The target is the flagellar biosynthesis repressor FlbT from unclassified Syntrophaceae.

Target sequence: MALRIELKPRERFILGGAVVRNGDARSEWVLENNVPILRGKNIMSLEEADTPCKRMYFLIQLMYVEGGNLEGHQDTYWALVRDIVGAAPSLLDLIDAVNEQIVGGRYYEALKLTRKLINEEERLIRHADAGSGLSEHP

Starting minibinder sequence: DDVERFRRAKERAREILRGITLENAEASFRAVERLLLRMQRLAAKPELEGRVDPDDIDELWDDFIRHFREFTTARQELARARQ

Co-folded model of the target and the binder:
Amino acid sequence: MALRIELKPRERFILGGAVVRNGDARSEWVLENNVPILRGKNIMSLEEADTPCKRMYFLIQLMYVEGGNLEGHQDTYWALVRDIVGAAPSLLDLIDAVNEQIVGGRYYEALKLTRKLINEEERLIRHADAGSGLSEHP
Amino acid sequence: DDVERFRRAKERAREILRGITLENAEASFRAVERLLLRMQRLAAKPELEGRVDPDDIDELWDDFIRHFREFTTARQELARARQ
């Protein structure tokens, strides 16, 4: 079954490893076969990956857009997992869920779970900052 | 007994790593990874401080990563040979 996507004006996306930007008008595309696609809001830049869990997202993003290239990134990925679970044991259940997808080759599903992991990481950071007083962060 | 659970997880993970084949690799690496996470969770408990050796976790991670690299290399070589 073909996938239909609607692209916003000037929306950036990654399609089959290429970085593409839509023109000035809304457009509709039909993808006639399976190819990795990440839309603008789901793309993480290297600069954005400033926490361990965001770096985890960035690595999985590379695996996904490169057509399932676990081999190219696996040493860095597992070393990062080791560091995260050693530093933040409360994240273990989410990391376990992400790793299930990674080992099973389901990289887009892994990205979705890693977004949840990033949200929990942000909660932990805010909680730690509030440990001596009130936090002004959401 | 959480110390016993830690020790059994380590022994089981090492046993699985010794038995990895291309056929069972995905299930085996998943099982070892889950055992590593179990050991990490147990070692984080305050009541286990000083009663389990954190070096066991680091050594097992090193073993896991090494076996995983060997597996991915072997899979690449097999795929190349089919060309």

All structures here are predicted, and every binding outcome is computed from their interfaces rather than measured.

## Step 1

R41M+R75A likely gives a poorer binder than the starting design, which serves as the reference until a variant improves on it. In the reference, binder Arg41 rests against target Leu92 and pairs with Asp93, while binder Arg75 pairs with target Glu71. The variant cannot be placed reliably. Losing positive charge opposite acidic residues is a plausible cause, but neither mutation is isolated.

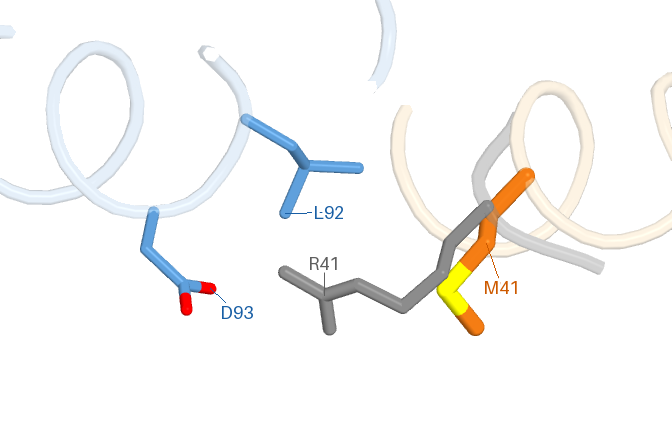
R41M near target Leu92 and Asp93, with the old side chain in gray, the new one in orange and target residues in blue. Each close-up shows one of several predicted models, with close polar atoms joined by dashes; a bond that most other predictions lack is treated as absent in the text.

## Step 2

E33Y+A44V has a neutral predicted influence on binding, and the reference is kept. Like the glutamate it replaces, binder Tyr33 contacts target Trp78 and Asn99, but it exchanges a hydrogen bond to Asn99 and a like-charge approach to Asp96 for hydrogen bonds to Asp96. Binder Val44 loses the alanine's contact with target Pro89, so opposing effects may cancel.

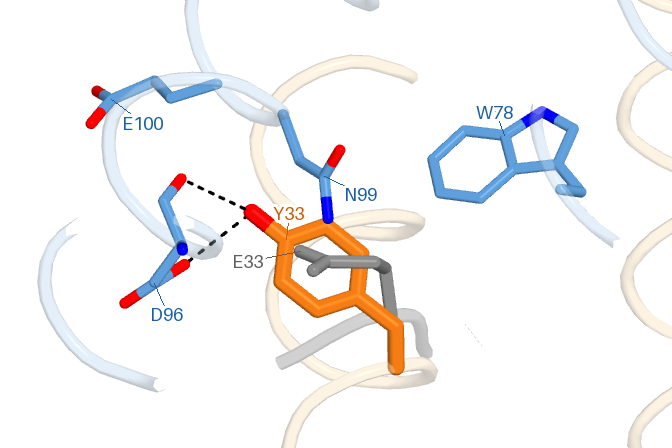
E33Y with target Trp78, Asp96, Asn99 and Glu100.

## Step 3

Versus the reference, R34K+R41Q is predicted to be the weaker binder. Binder Arg34 and Arg41 originally form salt bridges with target Asp96 and Asp93, respectively, and the variant yields no dependable model of the complex. Lysine has less reach than arginine and glutamine is uncharged, so either could suit this acidic patch less well.

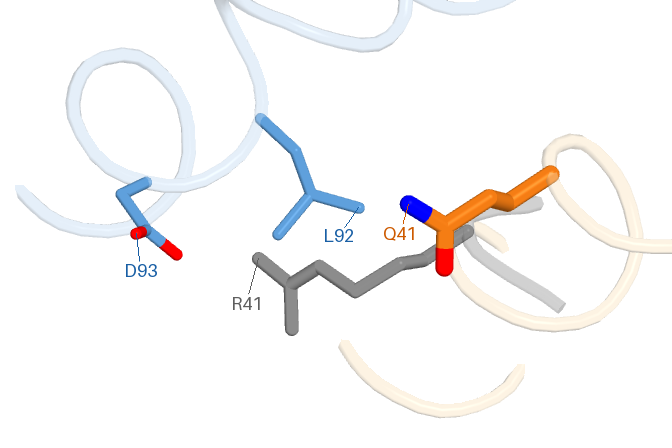
R41Q with target Leu92 and Asp93.

## Step 4

For R34Y+L37Q, the computed verdict is a large loss. In the reference, binder Leu37 lies against target Val85, Leu92 and Asp96, and binder Arg34 pairs with that aspartate. No trustworthy binding geometry emerges for the variant. A polar amide on a largely hydrophobic patch and the missing charge may both contribute.

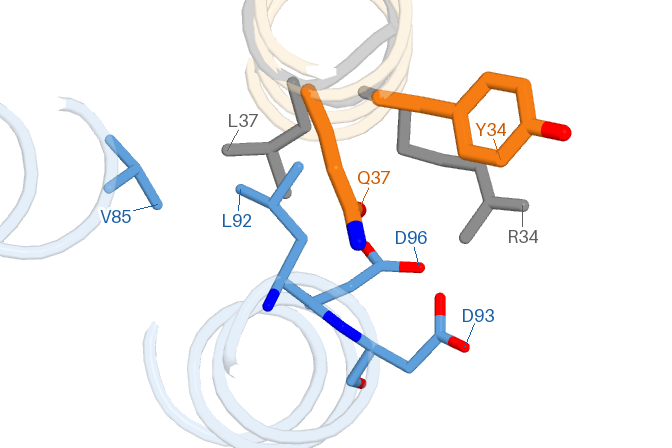
R34Y+L37Q laid onto the reference pose, with target Val85, Leu92, Asp93 and Asp96.

## Step 5

With R30F, predicted binding goes down. Binder Arg30 forms salt bridges with target Asp96 and Glu100 and a hydrogen bond to the Asp96 backbone. Phenylalanine touches both residues but makes none of these polar interactions, suggesting that packing alone cannot replace a positive charge here.

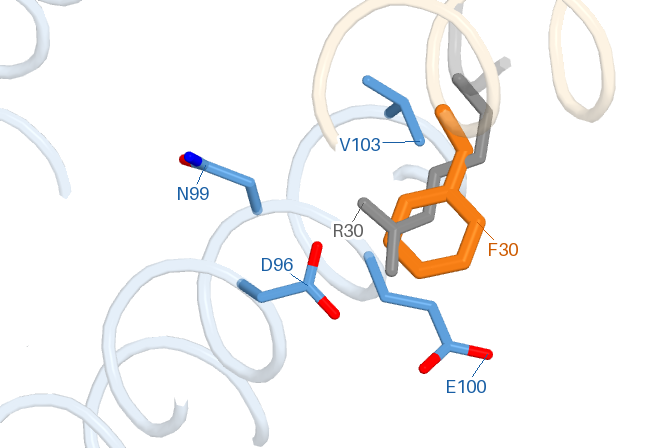
R30F with target Asp96, Asn99, Glu100 and Val103.

## Step 6

Introducing Q40T is expected to give the target a tighter partner, and this variant becomes the reference. Binder Gln40 sits against target Val85, whereas the threonine only grazes it. The contacts do not explain the gain, although a shorter side chain may let the helices settle together more easily.

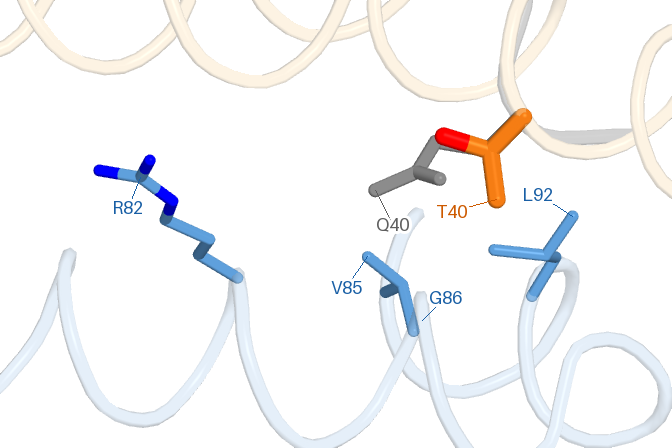
Q40T with target Arg82, Val85, Gly86 and Leu92.

## Step 7

I20L+F29L+I57V likely gives a better binder than the reference in the model, and all three mutations are carried forward. None of these positions consistently touches the target before or after. Elsewhere, binder Leu37 shifts from target Val85 to Ile95, and binder Trp61 from target Val81 to Trp78. Binder Arg41 gains contact with target Pro89 and loses its salt bridge to Asp93. Repacking within the binder may adjust its binding face, though no single mutation can be credited.

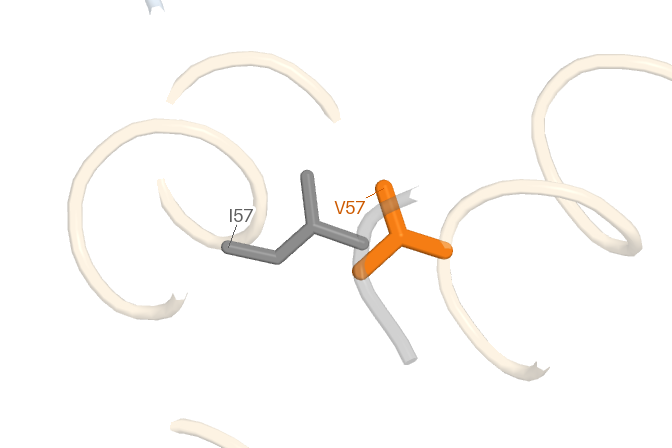
I57V, with no target residue near enough to be drawn.

## Step 8

E26F is predicted to disfavor binding. Binder Glu26 brushes target Val103 and Gly104, and the phenylalanine makes only marginal contact with Val103. Contacts also shift at binder Arg30, Arg34 and Leu37, the last moving from target Ile95 back to Val85. The ring apparently finds too little surface to bury at this edge of the interface.

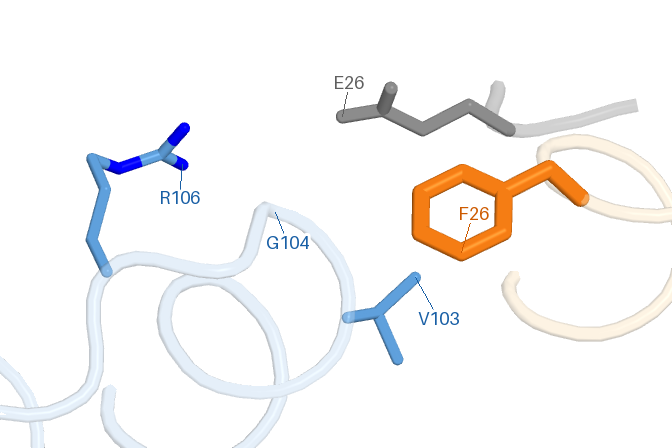
E26F with target Val103, Gly104 and Arg106.

## Step 9

Versus the reference, R38E+I65T is modelled as the stronger binder and takes its place. Binder Glu38 gives up the arginine's faint contact with target Leu92. Binder Ile65 leans on target Trp78, whereas the threonine lightly touches Gln74, Asp75 and Trp78. Nearby, binder Arg69 gains contact with target Gln74 and a hydrogen bond to the Glu71 backbone. A small polar residue may suit this partly polar surface, but the two mutations are not separated.

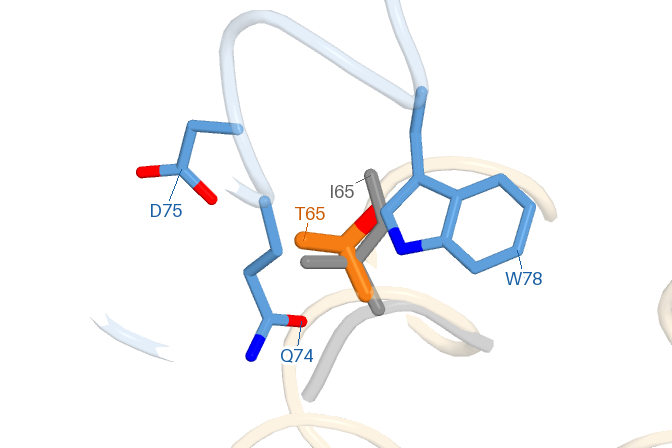
I65T with target Gln74, Asp75 and Trp78.

## Step 10

For E26Y+L37W+D58W, the prediction is a large loss. In the reference, binder Leu37 fits against target Leu92, Ile95 and Asp96, binder Asp58 pairs with target Arg82, and binder Glu26 skims the interface edge. The variant has no reliable placement. Crowding at position 37 and removal of the salt bridge are both plausible causes.

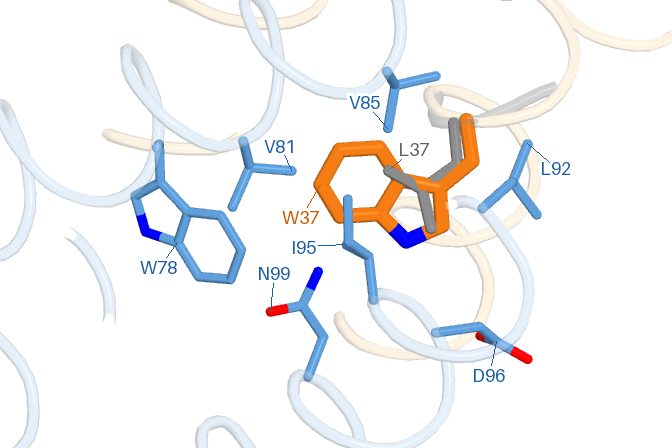
L37W laid onto the reference pose, with target Trp78, Val81, Val85, Leu92, Ile95, Asp96 and Asn99.

## Step 11

With R30K+T73P, predicted binding falls sharply. Binder Lys30 keeps the salt bridge to target Asp96 but lacks the arginine's backbone hydrogen bond and its packing against Asp96, Glu100 and Val103. Binder Pro73 loses the threonine's hydrogen bond to target Glu71, and binder Arg69 and Thr72 also lose contacts. Proline has no backbone amide hydrogen and may distort helix 3, although this step alone cannot apportion the loss.

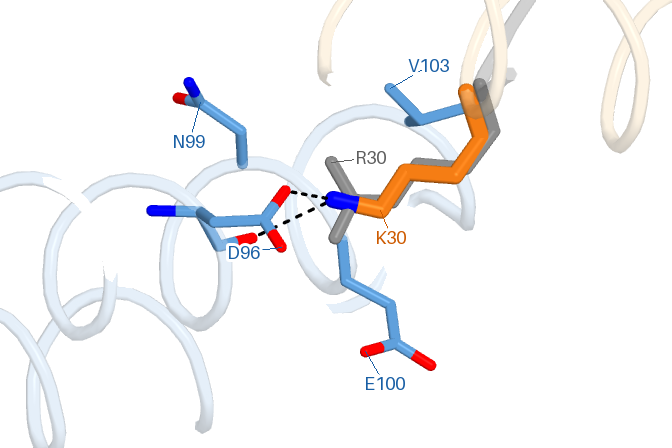
R30K with target Asp96, Asn99, Glu100 and Val103.

## Step 12

Introducing R75I is expected to give the target a looser partner. In the current reference, binder Arg75 donates a hydrogen bond to the backbone of target Val103, whereas isoleucine makes no lasting contact. Binder Ala44 also loses touch with target Gly86. Position 75 seems to need both length and a hydrogen-bond donor.

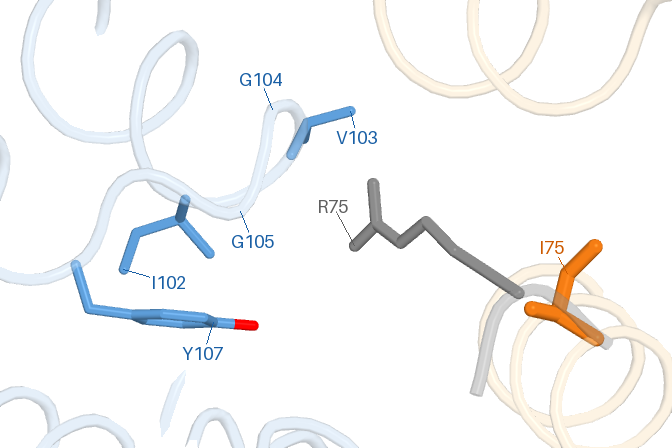
R75I with target Ile102, Val103, Gly104, Gly105 and Tyr107.

## Step 13

R41K gives a binder predicted to be on par with the reference, and it is not retained. Arginine and lysine both lie against target Pro89 and Leu92. In this arrangement the long aliphatic stem they share probably matters more than the particular charged tip.

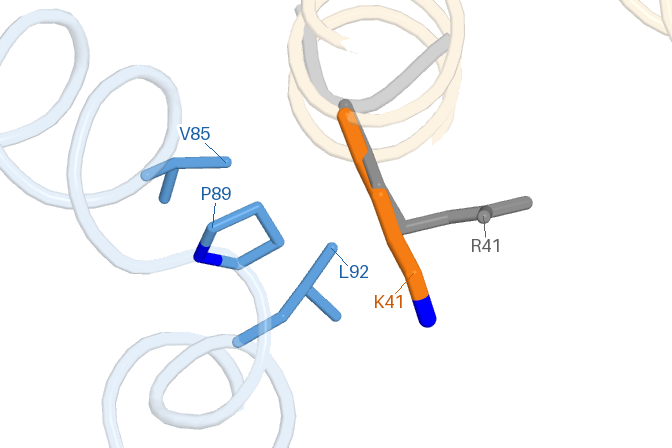
R41K with target Val85, Pro89 and Leu92.

## Step 14

E26M+R34S+R41Y strongly disfavors binding in the model. Binder Met26 meets target Val103 more closely than the glutamate does, and binder Tyr41 preserves contact with target Pro89 and Leu92. Binder Ser34, however, replaces the salt bridge to target Asp96 with a hydrogen bond. Removing two arginines near an acidic surface may outweigh the added packing, though individual contributions are unresolved.

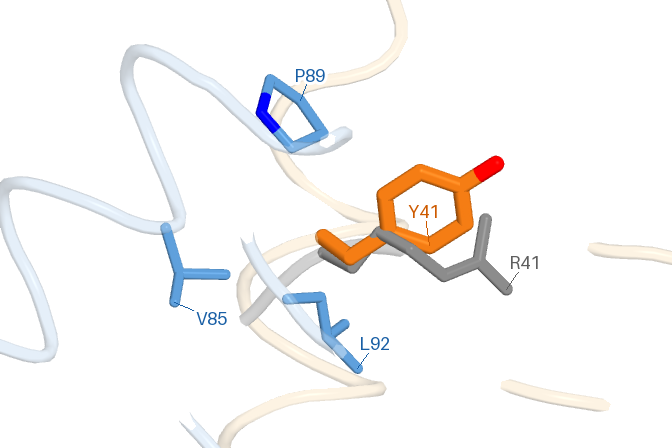
R41Y with target Val85, Pro89 and Leu92.

## Step 15

Versus the reference, V57F+F64I is predicted to be a much weaker binder. Binder Phe64 originally sits against target Trp78, while binder Val57 just reaches target Arg82. The variant's position on the target is too uncertain to assign contacts. Lost aromatic packing at position 64, added bulk at position 57, or both could be responsible.

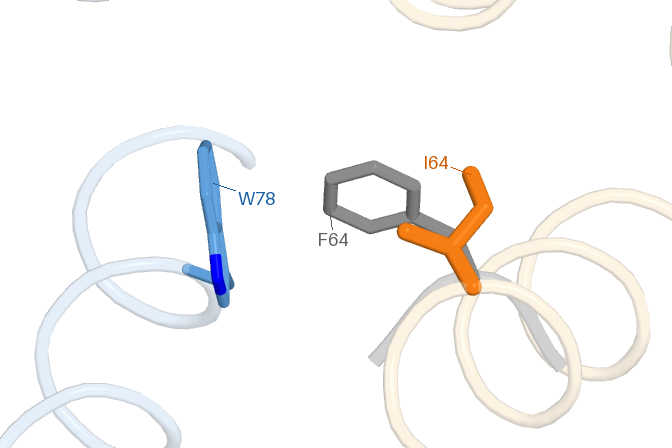
F64I laid onto the reference pose, with target Trp78.

## Step 16

For R30K+D55A, the computed verdict is a gain, and the variant becomes the reference. Binder Lys30 retains the salt bridge to target Asp96 and contact with Glu100, while binder position 55 stays out of contact. New salt bridges join binder Glu26 to target Arg106 and binder Arg34 to target Asp93. Alanine may stabilize the helix or help by reducing negative charge, but neither mutation is tested alone. Because R30K also occurs in step 11, the proline is the likelier cause of that loss.

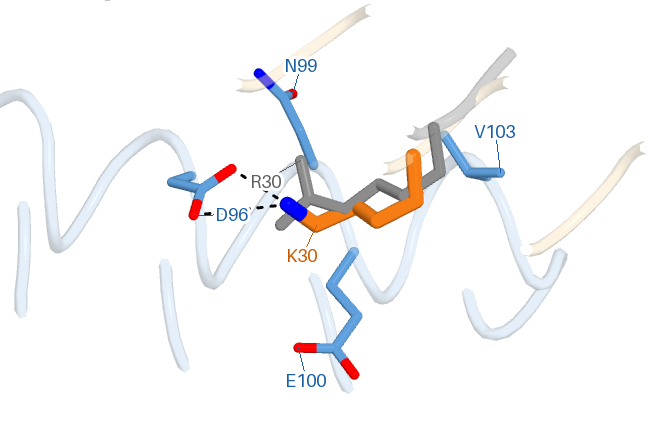
R30K beside target Asp96, Asn99, Glu100 and Val103.

## Step 17

With D58V, predicted binding goes down. Binder Asp58 forms a salt bridge with target Arg82, which valine scarcely reaches, and binder Arg34 also loses its packing against target Asp96. This single mutation suggests that the charge pair at position 58 is useful.

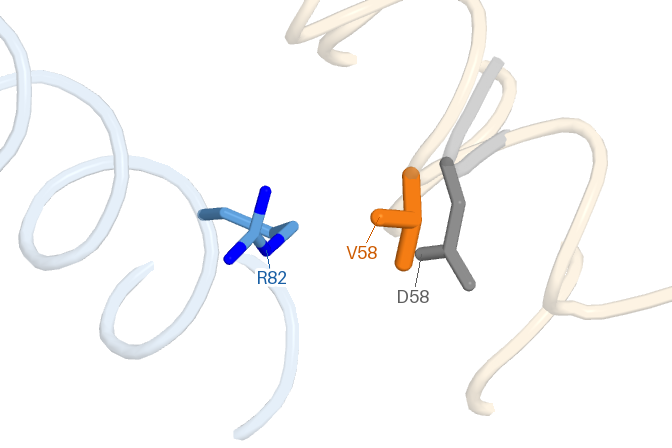
D58V with target Arg82.

## Step 18

Introducing T65F+F68V is expected to give the target a far looser partner. In the reference, binder Phe68 nestles among target Leu70, Gln74, Trp78, Ile102 and Val103, and binder Thr65 contacts target Gln74. No convincing complex is obtained for the variant. Valine probably underfills the hydrophobic site, and a ring at position 65 may crowd the adjacent target helix.

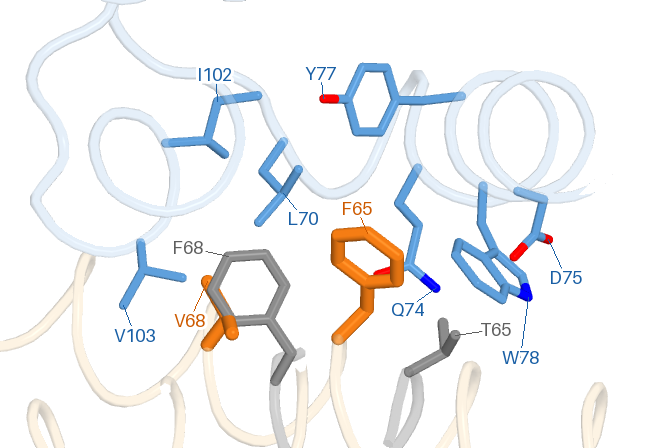
T65F+F68V laid onto the reference pose, with target Leu70, Gln74, Asp75, Tyr77, Trp78, Ile102 and Val103.

## Resulting design and target preferences

The best design is the step 16 variant, which carries I20L+F29L+R30K+R38E+Q40T+D55A+I57V+I65T. It is predicted to bind far better than the starting design, with a confidently modelled interface.

Final sequence: DDVERFRRAKERAREILRGLTLENAEASLKAVERLLLEMTRLAAKPELEGRVDPADVDELWDDFTRHFREFTTARQELARARQ

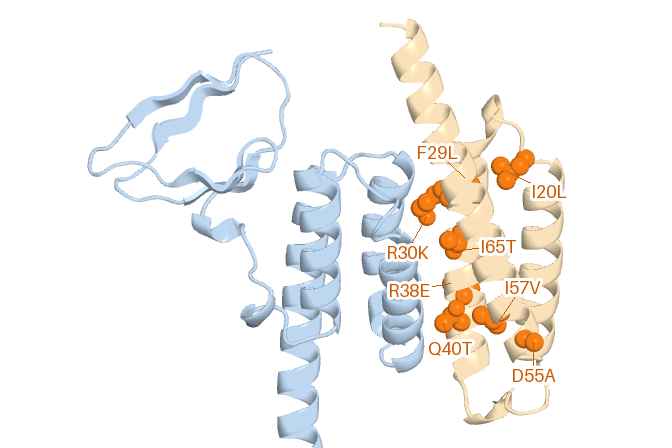
The final complex, with the target in pale blue, the binder in pale orange and side chains that differ from the start as orange spheres.

The predictions favor a hydrophobic center in which binder Trp61, Phe64 and Phe68 gather around target Trp78, and binder Leu37 meets target Leu92 and Ile95. Replacing Leu37, Phe64 or Phe68 accompanies large predicted losses, although always alongside other mutations.

Around this center, they favor complementary charges. Binder Lys30 (or arginine) and Arg34 face the patch of target Asp93, Asp96 and Glu100, and binder Arg69 faces target Glu71 and Asp75. Binder Asp58 and Glu26 pair with target Arg82 and Arg106, respectively. Also favored in the binder are a compact threonine at position 40, arginine or lysine at 41, and a long hydrogen-bond donor at 75. Threonine at 65 and hydrophobic substitutions behind the interface belong to favorable combinations.

The predictions argue against trading the binder's charged contacts for hydrophobic or aromatic residues, placing proline in helix 3, making position 37 polar or bulky, and shrinking the aromatic side chains that surround target Trp78.